Interviewer: The target is an HMA domain-containing protein from an unclassified Spiroplasma: MTLVKIHVPELICSSCSMAIEKRLKKIPNIEFQIGIVTRTVKITYDETLVTKEVIFQQIKKAGYDFDEIATEQL

The starting nanobody, numbered sequentially rather than by an antibody scheme, is: QVQLVESGGGSVQAGGSLRLSCAASGRSISTYDMAWFRQAPGKERENVAVITYIRNRTYYAESVKGRFTISRDNAKNTVYLQMNSLKPEDTAVYYCAADDFSSGSVKYGYGEEYWGQGTQVTVSS

A model of the two together, with the target as the first chain:
């Protein structure tokens, strides 16, 4: 299991968070939490089943740039 | 659960400095991402600065970058905003805020938001 955390500077509204949420829900075998106040997303995934690249592509497809804060093996 | 109380606001001449404090109680903020927001009269509340608990990564609004510094002291359960080179445009109520992700292993969810009551900063020319 791997945890990745990102900062999404344009995550300023509920429609923005809903767009990210909808994209991430399409990915099997992940969990995520969105922090509206700090514009952060915490994603937990099984690295043997899905890659960080796939997860990040879905966020980019929602239309958002982001910065990777950390990636940690759990 | 966590209560956030801001202090250190006041009036200052343009070019001056102030340091805001956000004291937390109820729970440790060592695992919280923290932020400062501000709201000027008649304007929407805007993010000023963020500090993450992992790696203490900091992010700033362009309007304050280079002038403001967010920091935290986990031993004192407190977050700070050092404001230098203040301008009249910085006049606002400043709010401390947090995202708490510890509310469980929800498959899909949102962090719990906490907000302080705010502290007034007035910068006169």
């Amino acid at each position: 299991m791997t945890l990745v955390k990102i900062h999404v500077p344009e995550l300023i509204c509920s429609s923005c968070s809903m767009a990210i949420e909808k994209r991430l829900k399409k990915i099997p075998n992940i969990e995520f939490q969105i922090g509206i106040v700090t514009r952060t997303v915490k994603i937990t995934y099984d690295e043997t089943l899905v890659t960080k690249e796939v997860i990040f592509q879905q966020i980019k497809k929602a239309g958002y740039d982001f910065d990777e804060i950390a990636t940690e093996q759990l | 659960q966590v209560q956030l109380v801001e202090s250190g606001g006041g009036s200052v001449q343009a070019g001056g400095s102030l340091r805001l404090s956000c004291a937390a109680s109820g729970r440790s903020i060592s695992t919280y991402d923290m932020a400062w927001f501000r709201q000027a009269p008649g304007k929407e509340r805007e993010n000023v600065a963020v500090i993450t608990y992992i790696r203490n990564r900091t992010y700033y609004a362009e309007s304050v970058k280079g002038r403001f510094t967010i920091s935290r002291d986990n031993a004192k359960n407190t977050v700070y905003l050092q404001m230098n080179s203040l301008k009249p445009e910085d006049t606002a109520v400043y709010y401390c805020a947090a995202d708490d992700f510890s509310s469980g292993s929800v498959k899909y969810g949102y962090g719990e938001e906490y907000w302080g009551q705010g502290t007034q900063v007035t910068v006169s020319s």

Designer: All structures and binding changes here are a computational model's predictions, not observations.

Interviewer: Taking that nanobody as the parent sequence, what does A35K/D99G/G109N do to binding?

Designer: Negative, strongly so in the prediction, and it is dropped. In the parent sequence, CDR3's Asp99 hydrogen-bonds to the target's Val37–Thr38 loop, Gly109 pairs backbone to backbone with target Phe32 and Ile34, and CDR1's Ala35 only grazes the target. The mutant has no reliable pose, so I can't apportion blame.

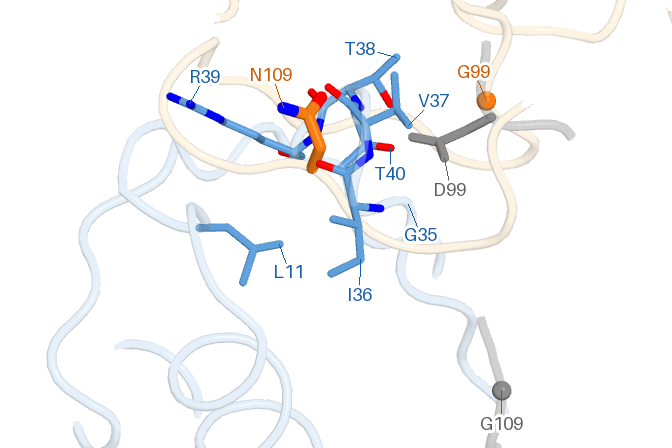
D99G and G109N laid onto the parent's pose near target Gly35 to Thr40, with old side chains gray, new ones orange and target residues blue. Here and below, any dashes link polar atoms that lie close in one sampled model; only those that persist from model to model count as bonds in the text.

Interviewer: Should I worry that Y53W/D99L might wreck binding?

Designer: Yes, binding is predicted to worsen sharply, so the parent sequence stays. CDR2's Tyr53 only brushes target Lys5, whereas leucine at 99 cannot make aspartate's side-chain hydrogen bonds. That is a plausible cause, but there is no dependable pose, and the tryptophan may contribute.

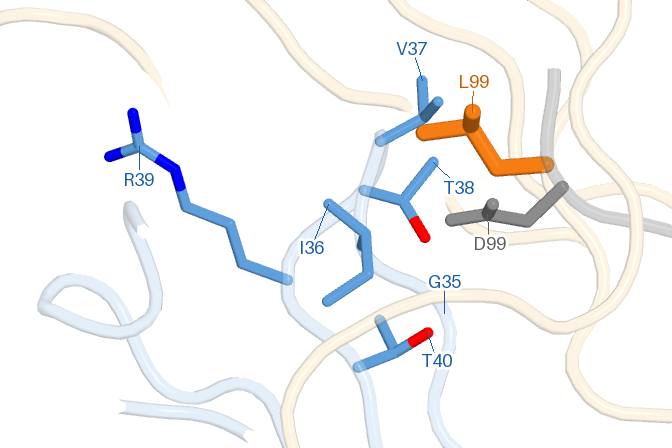
D99L laid onto the parent's pose beside target Gly35 to Thr40.

Interviewer: In what direction, if any, would R57K/Y108D/Y110G move binding?

Designer: Downward, by the prediction, so it isn't kept. Lys57 in CDR2 preserves arginine's contacts. In CDR3, Asp108 trades tyrosine's packing on target Lys25 and Phe32 for a salt bridge to Lys25. Gly110 gives up packing on target Ile34 and Ile36 and hydrogen bonds to Ser17 and Glu21. The lost packing may outweigh the new charge pair.

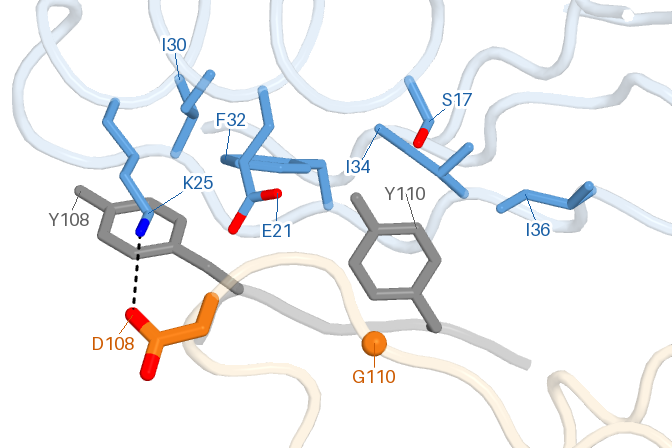
Y110G and Y108D with target Ser17, Glu21, Lys25, Phe32, Ile34 and Ile36.

Interviewer: Does Y59N/G104D hold the target more tightly?

Designer: Seemingly not; its predicted grip loosens, and it is discarded. CDR2's Tyr59 rests on target His7 and hydrogen-bonds to Asp67, while CDR3's Gly104 has no lasting contact. Asparagine may be too short to replace the ring, but the mutant's pose is uncertain and the mutations aren't separated.

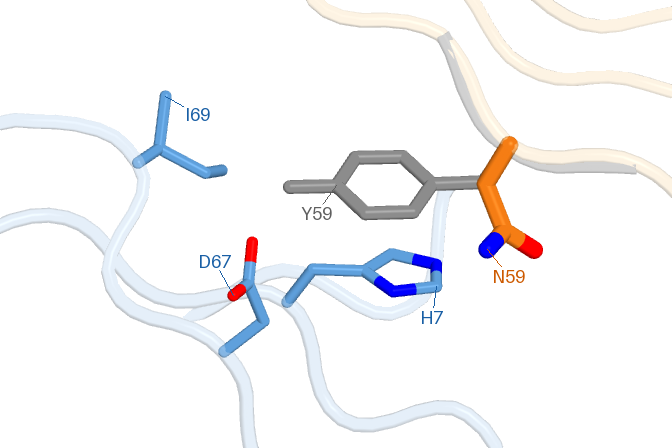
Y59N laid onto the parent's pose near target His7, Asp67 and Ile69.

Interviewer: Briefly, what is the expected effect of Y59R/Y108I?

Designer: It is expected to diminish binding, so the parent sequence stands. Arg59 hydrogen-bonds to target His7 and the Thr38 backbone but loses tyrosine's bond to Asp67, and binder Arg57 lets go of the Glu68 backbone. Ile108 lies against target Lys25 and Phe32, as tyrosine does. I suspect the rearrangement around 59, though neither mutation is isolated.

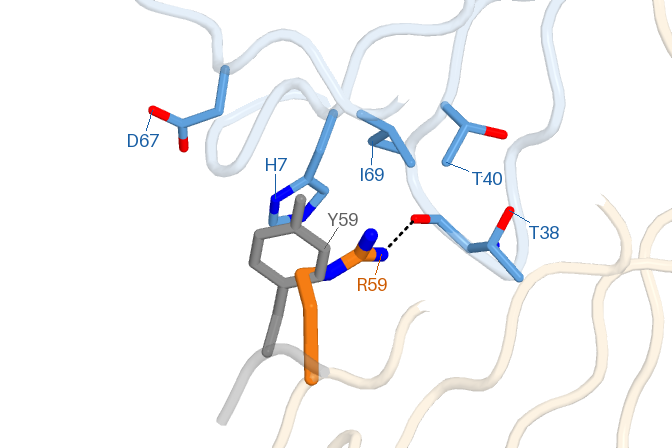
Y59R with target His7, Thr38, Thr40, Asp67 and Ile69.

Interviewer: What is the effect of R57K alone?

Designer: Positive, the model says, and this becomes the parent sequence. Like arginine, lysine forms a salt bridge with target Asp67, hydrogen-bonds to the Glu68 backbone and leans on Ile69. A positive charge suits that acidic stretch, but the contacts don't explain why lysine does better.

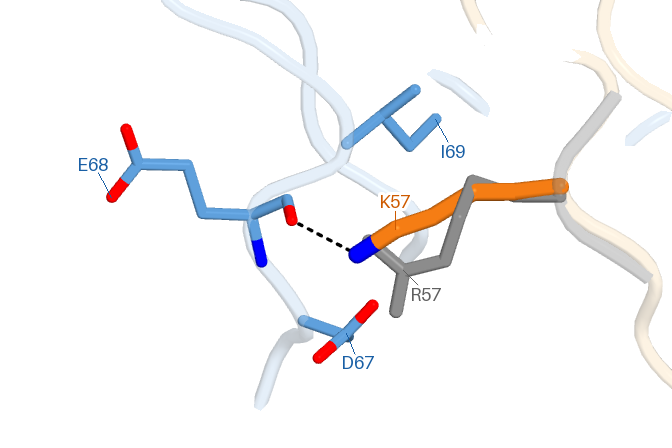
R57K beside target Asp67, Glu68 and Ile69.

Interviewer: Could A98R wreck binding?

Designer: No, it seems to leave predicted binding alone, and it isn't adopted. This CDR3 position only skims target Val37 with either side chain, so arginine finds no partner. Elsewhere, binder Asn47 and Val50 gain contact with target Arg39 and His7, while Tyr59 loses contact with Ile69.

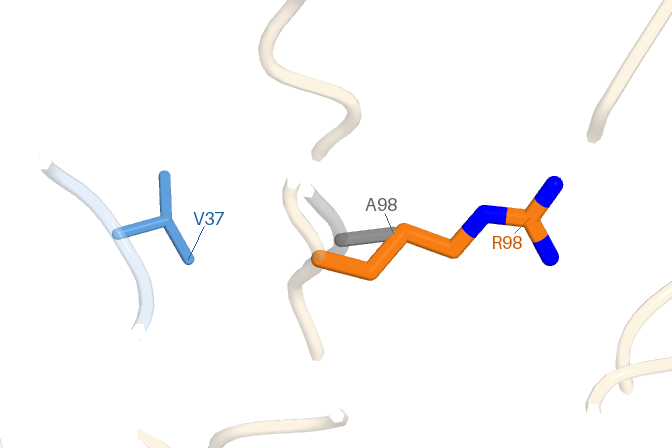
A98R next to target Val37.

Interviewer: Which way, if any, would G104S/Y108H move binding?

Designer: Upward, in the model, and both mutations join the parent sequence. His108 keeps tyrosine's packing on target Lys25 and Phe32 and adds a hydrogen bond to the Ile30 backbone, which a ring nitrogen is well suited to make. Ser104, like glycine, has no persistent contact, but it could influence the loop's shape, so the credit stays shared.

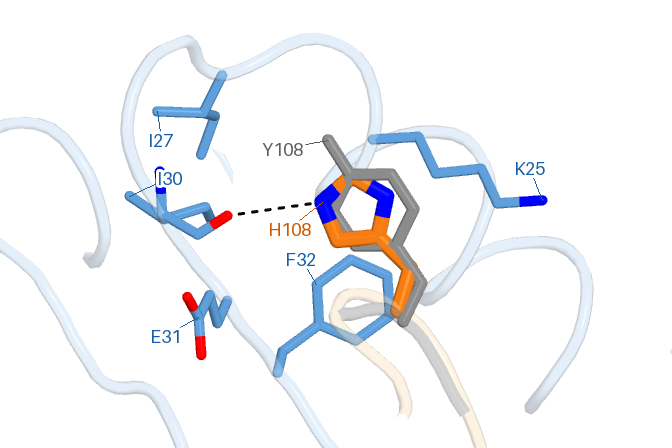
Y108H among target Lys25, Ile27, Ile30, Glu31 and Phe32.

Interviewer: Does G109L/Y110S hold on more tightly?

Designer: Seemingly not; the predicted grip loosens greatly, and it is rejected. Leu109 loses glycine's backbone pairing with target Phe32 and Ile34, and Ser110 loses tyrosine's packing and hydrogen bonds. Binder Lys107 and His108 also lose their bonds to the target backbone. This stretch of CDR3 appears to peel away from the target's strand.

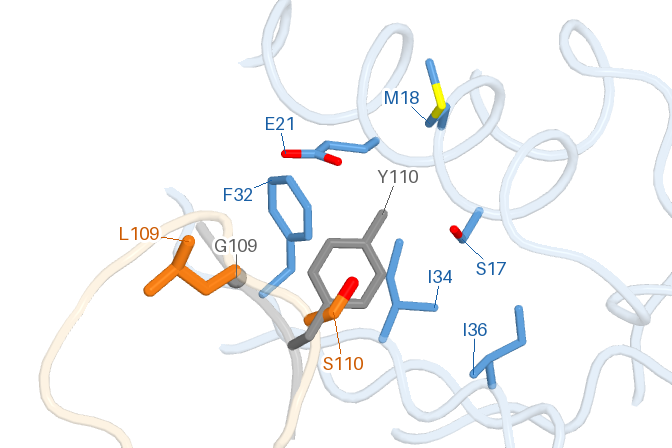
Y110S and G109L with target Ser17, Glu21, Phe32, Ile34 and Ile36.

Interviewer: What effect do you expect from Y53N/S102P/K107H?

Designer: It is expected to enhance binding, and becomes the parent sequence. Asn53 turns a glancing contact with target Lys5 into a hydrogen bond. CDR3's Pro102 gains a backbone hydrogen bond to target Gln33, perhaps by stiffening the loop. His107 hydrogen-bonds to target Glu31, which lysine only lies against, and keeps the pairing with Phe32. Binder His108 shifts from Lys25 to Glu31. Any of these mutations could drive the gain.

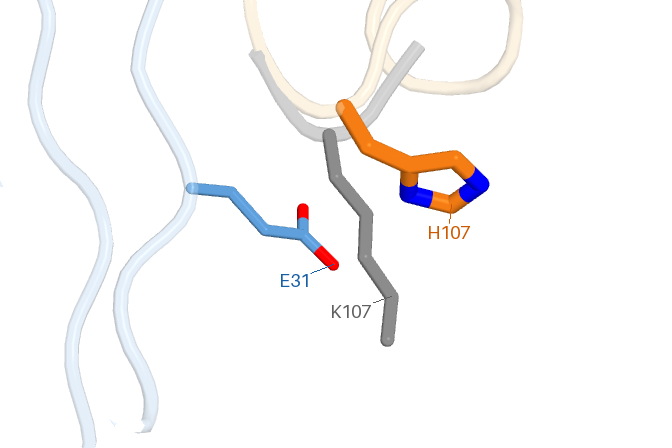
K107H beside target Glu31.

Interviewer: What does H108Y/G109K do?

Designer: Negative, as predicted, so it is set aside. Tyr108 hydrogen-bonds to Glu21 and Lys25 on the target's helix instead of the Ile30 backbone. Lys109 keeps its backbone pairing and touches target Gln33, but binder His107 loses its bond to Glu31, and Phe101 leaves Lys42. The new contacts apparently don't repay those losses.

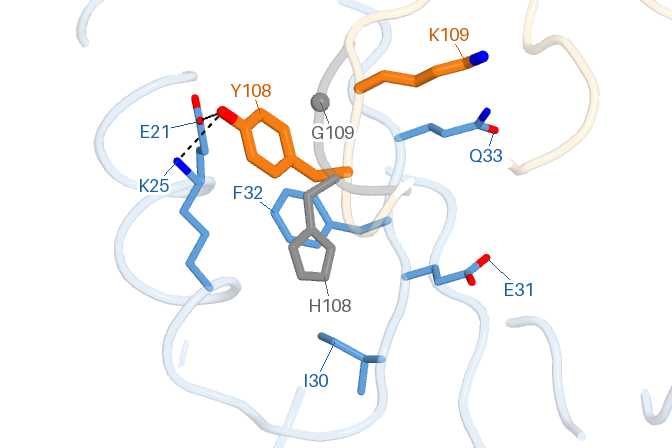
H108Y and G109K with target Glu21, Lys25 and Ile30 to Gln33.

Interviewer: Should I worry about D99E/G109A?

Designer: No, predicted binding barely moves, and the parent sequence stays. Glu99 retains a carboxylate and the hydrogen bonds to target Val37 and Thr38, and also reaches the Ile36 backbone. Ala109 keeps pairing with target Ile34 but not Phe32, and binder Asp33 and His108 lose bonds to Thr40 and Ile30. Both mutations may be mild, or they may offset each other.

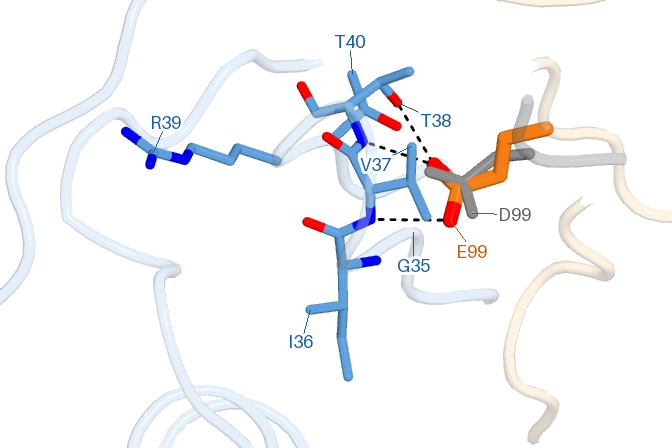
D99E beside target Gly35 to Thr40.

Interviewer: In what direction would G109K alone move binding?

Designer: Downward, according to the model, so it isn't kept. Lysine gains a salt bridge to target Glu31 and still pairs with Ile34, but no longer with Phe32. Binder His107 loses its bonds to Glu31 and Phe32, and His108 its bond to Ile30. I infer that a long side chain here unsettles its neighbours, costing more than the salt bridge returns.

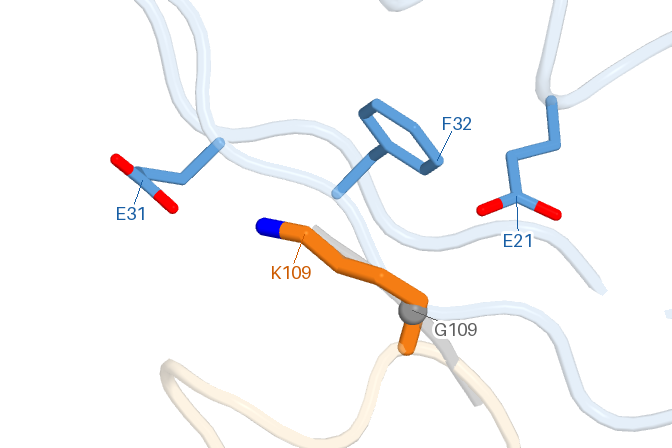
G109K with target Glu21, Glu31 and Phe32.

Interviewer: Does Y110L hold the target more tightly?

Designer: Seemingly not; its predicted grip stays similar, and tyrosine is retained. Leucine gives up the hydrogen bonds to target Ser17 and Glu21 but still sits against Ile34 and Ile36. That suggests covering these isoleucines is the position's main job, which fits the poorer mutants carrying glycine or serine there.

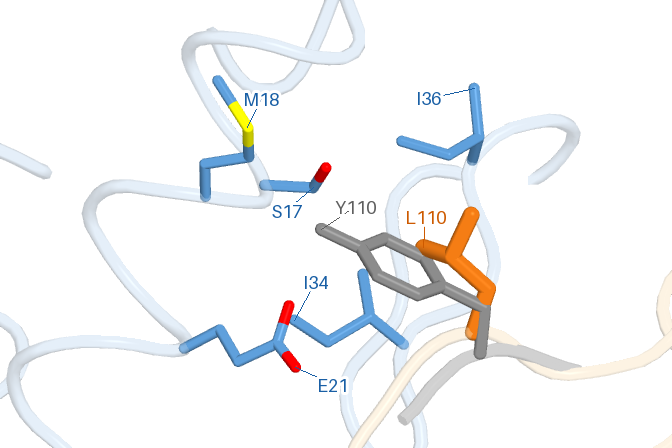
Y110L with target Ser17, Met18, Glu21, Ile34 and Ile36.

Interviewer: What is the expected effect of N56D/H108Y/G109K?

Designer: It is expected to diminish binding, and is dropped. CDR2's position 56 stays essentially clear of the target either way. Tyr108 loses histidine's bond to target Ile30 and hardly reaches Phe32, while Lys109 pairs only with Ile34. Since G109K is unfavorable alone, it could account for the decline.

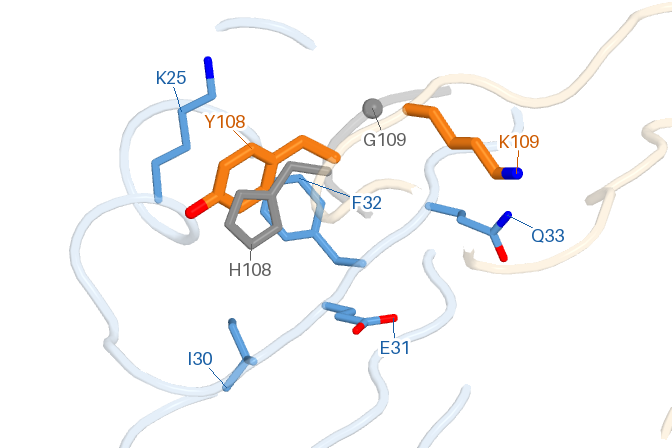
G109K and H108Y with target Lys25 and Ile30 to Gln33.

Interviewer: And G109R/Y110T?

Designer: Negative, the model predicts, leaving the parent sequence unchanged. Arg109 lies against target Glu21 and Phe32 but loses the backbone bond to Phe32, and binder His107 and His108 lose their hydrogen bonds, much as with G109K alone. Thr110 keeps only Ile36 of tyrosine's target contacts. Crowding at 109 and thinner packing at 110 may both matter.

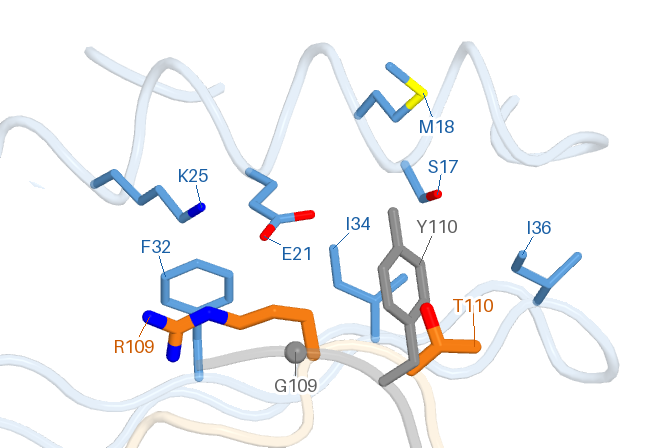
G109R and Y110T with target Ser17, Glu21, Phe32, Ile34 and Ile36.

Interviewer: Might N53I/G111T wreck binding?

Designer: Yes, a large loss is predicted, so it is rejected. Ile53 cannot make asparagine's hydrogen bond to target Lys5. CDR3's Thr111 keeps glycine's pairing with target Ile34 and adds contact with Gly35, while binder Asp33 and His107 lose bonds to Thr40 and Glu31. A branched side chain might strain the loop, but the contacts don't fully explain so steep a fall.

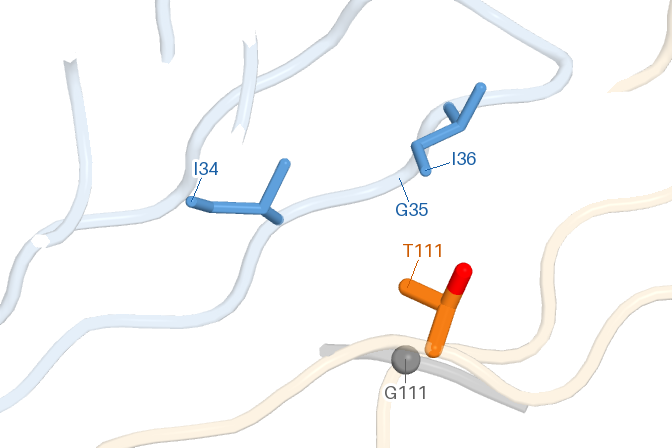
G111T beside target Ile34, Gly35 and Ile36.

Interviewer: Which design comes out best overall?

Designer: The one carrying Y53N/S102P/K107H on top of G104S/Y108H and R57K. It is predicted to bind far better than the start, with a confidently modelled interface: QVQLVESGGGSVQAGGSLRLSCAASGRSISTYDMAWFRQAPGKERENVAVITNIRNKTYYAESVKGRFTISRDNAKNTVYLQMNSLKPEDTAVYYCAADDFPSSSVHHGYGEEYWGQGTQVTVSS

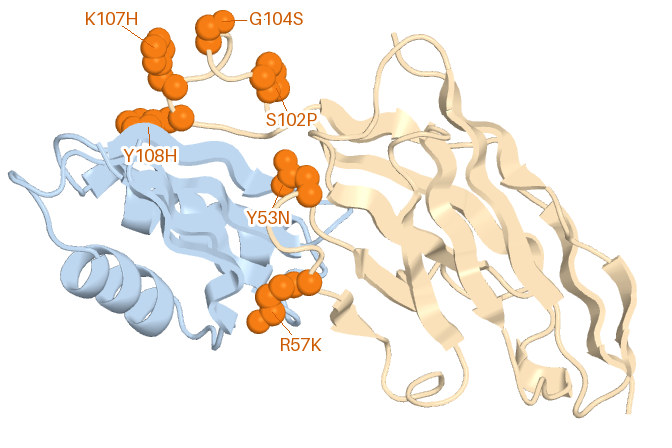
The final complex, with the target pale blue, the binder pale orange and side chains that differ from the start as orange spheres.

Interviewer: So what does this target want from a binder?

Designer: The predictions favor a CDR3 whose backbone, at 107, 109 and 111, pairs with the target's strand at Phe32 and Ile34. Glycine is the safest choice at 109 and 111, though alanine at 109 is tolerated alongside Glu99. They favor a large hydrophobic side chain at 110 over target Ile34 and Ile36, and a carboxylate at 99 against the Val37–Thr38 loop. Histidines at 107 and 108, with Pro102, belong to the improved combinations.

In CDR2 they favor lysine at 57 and tyrosine at 59 around target Asp67, with asparagine at 53 facing Lys5. Binder Asp33 also pairs with Lys5, Phe101 lies across the target's strands, and framework Phe37 and Trp115 cover Val37, though none of those is varied.

They disfavor long or bulky side chains at 109 and, on evidence from combined mutations only, small ones at 110, losing the acid at 99, replacing Tyr59, and pairing Ile53 with Thr111. Above all, they disfavor gaining a salt bridge at the expense of the hydrogen bonds along the target's strand.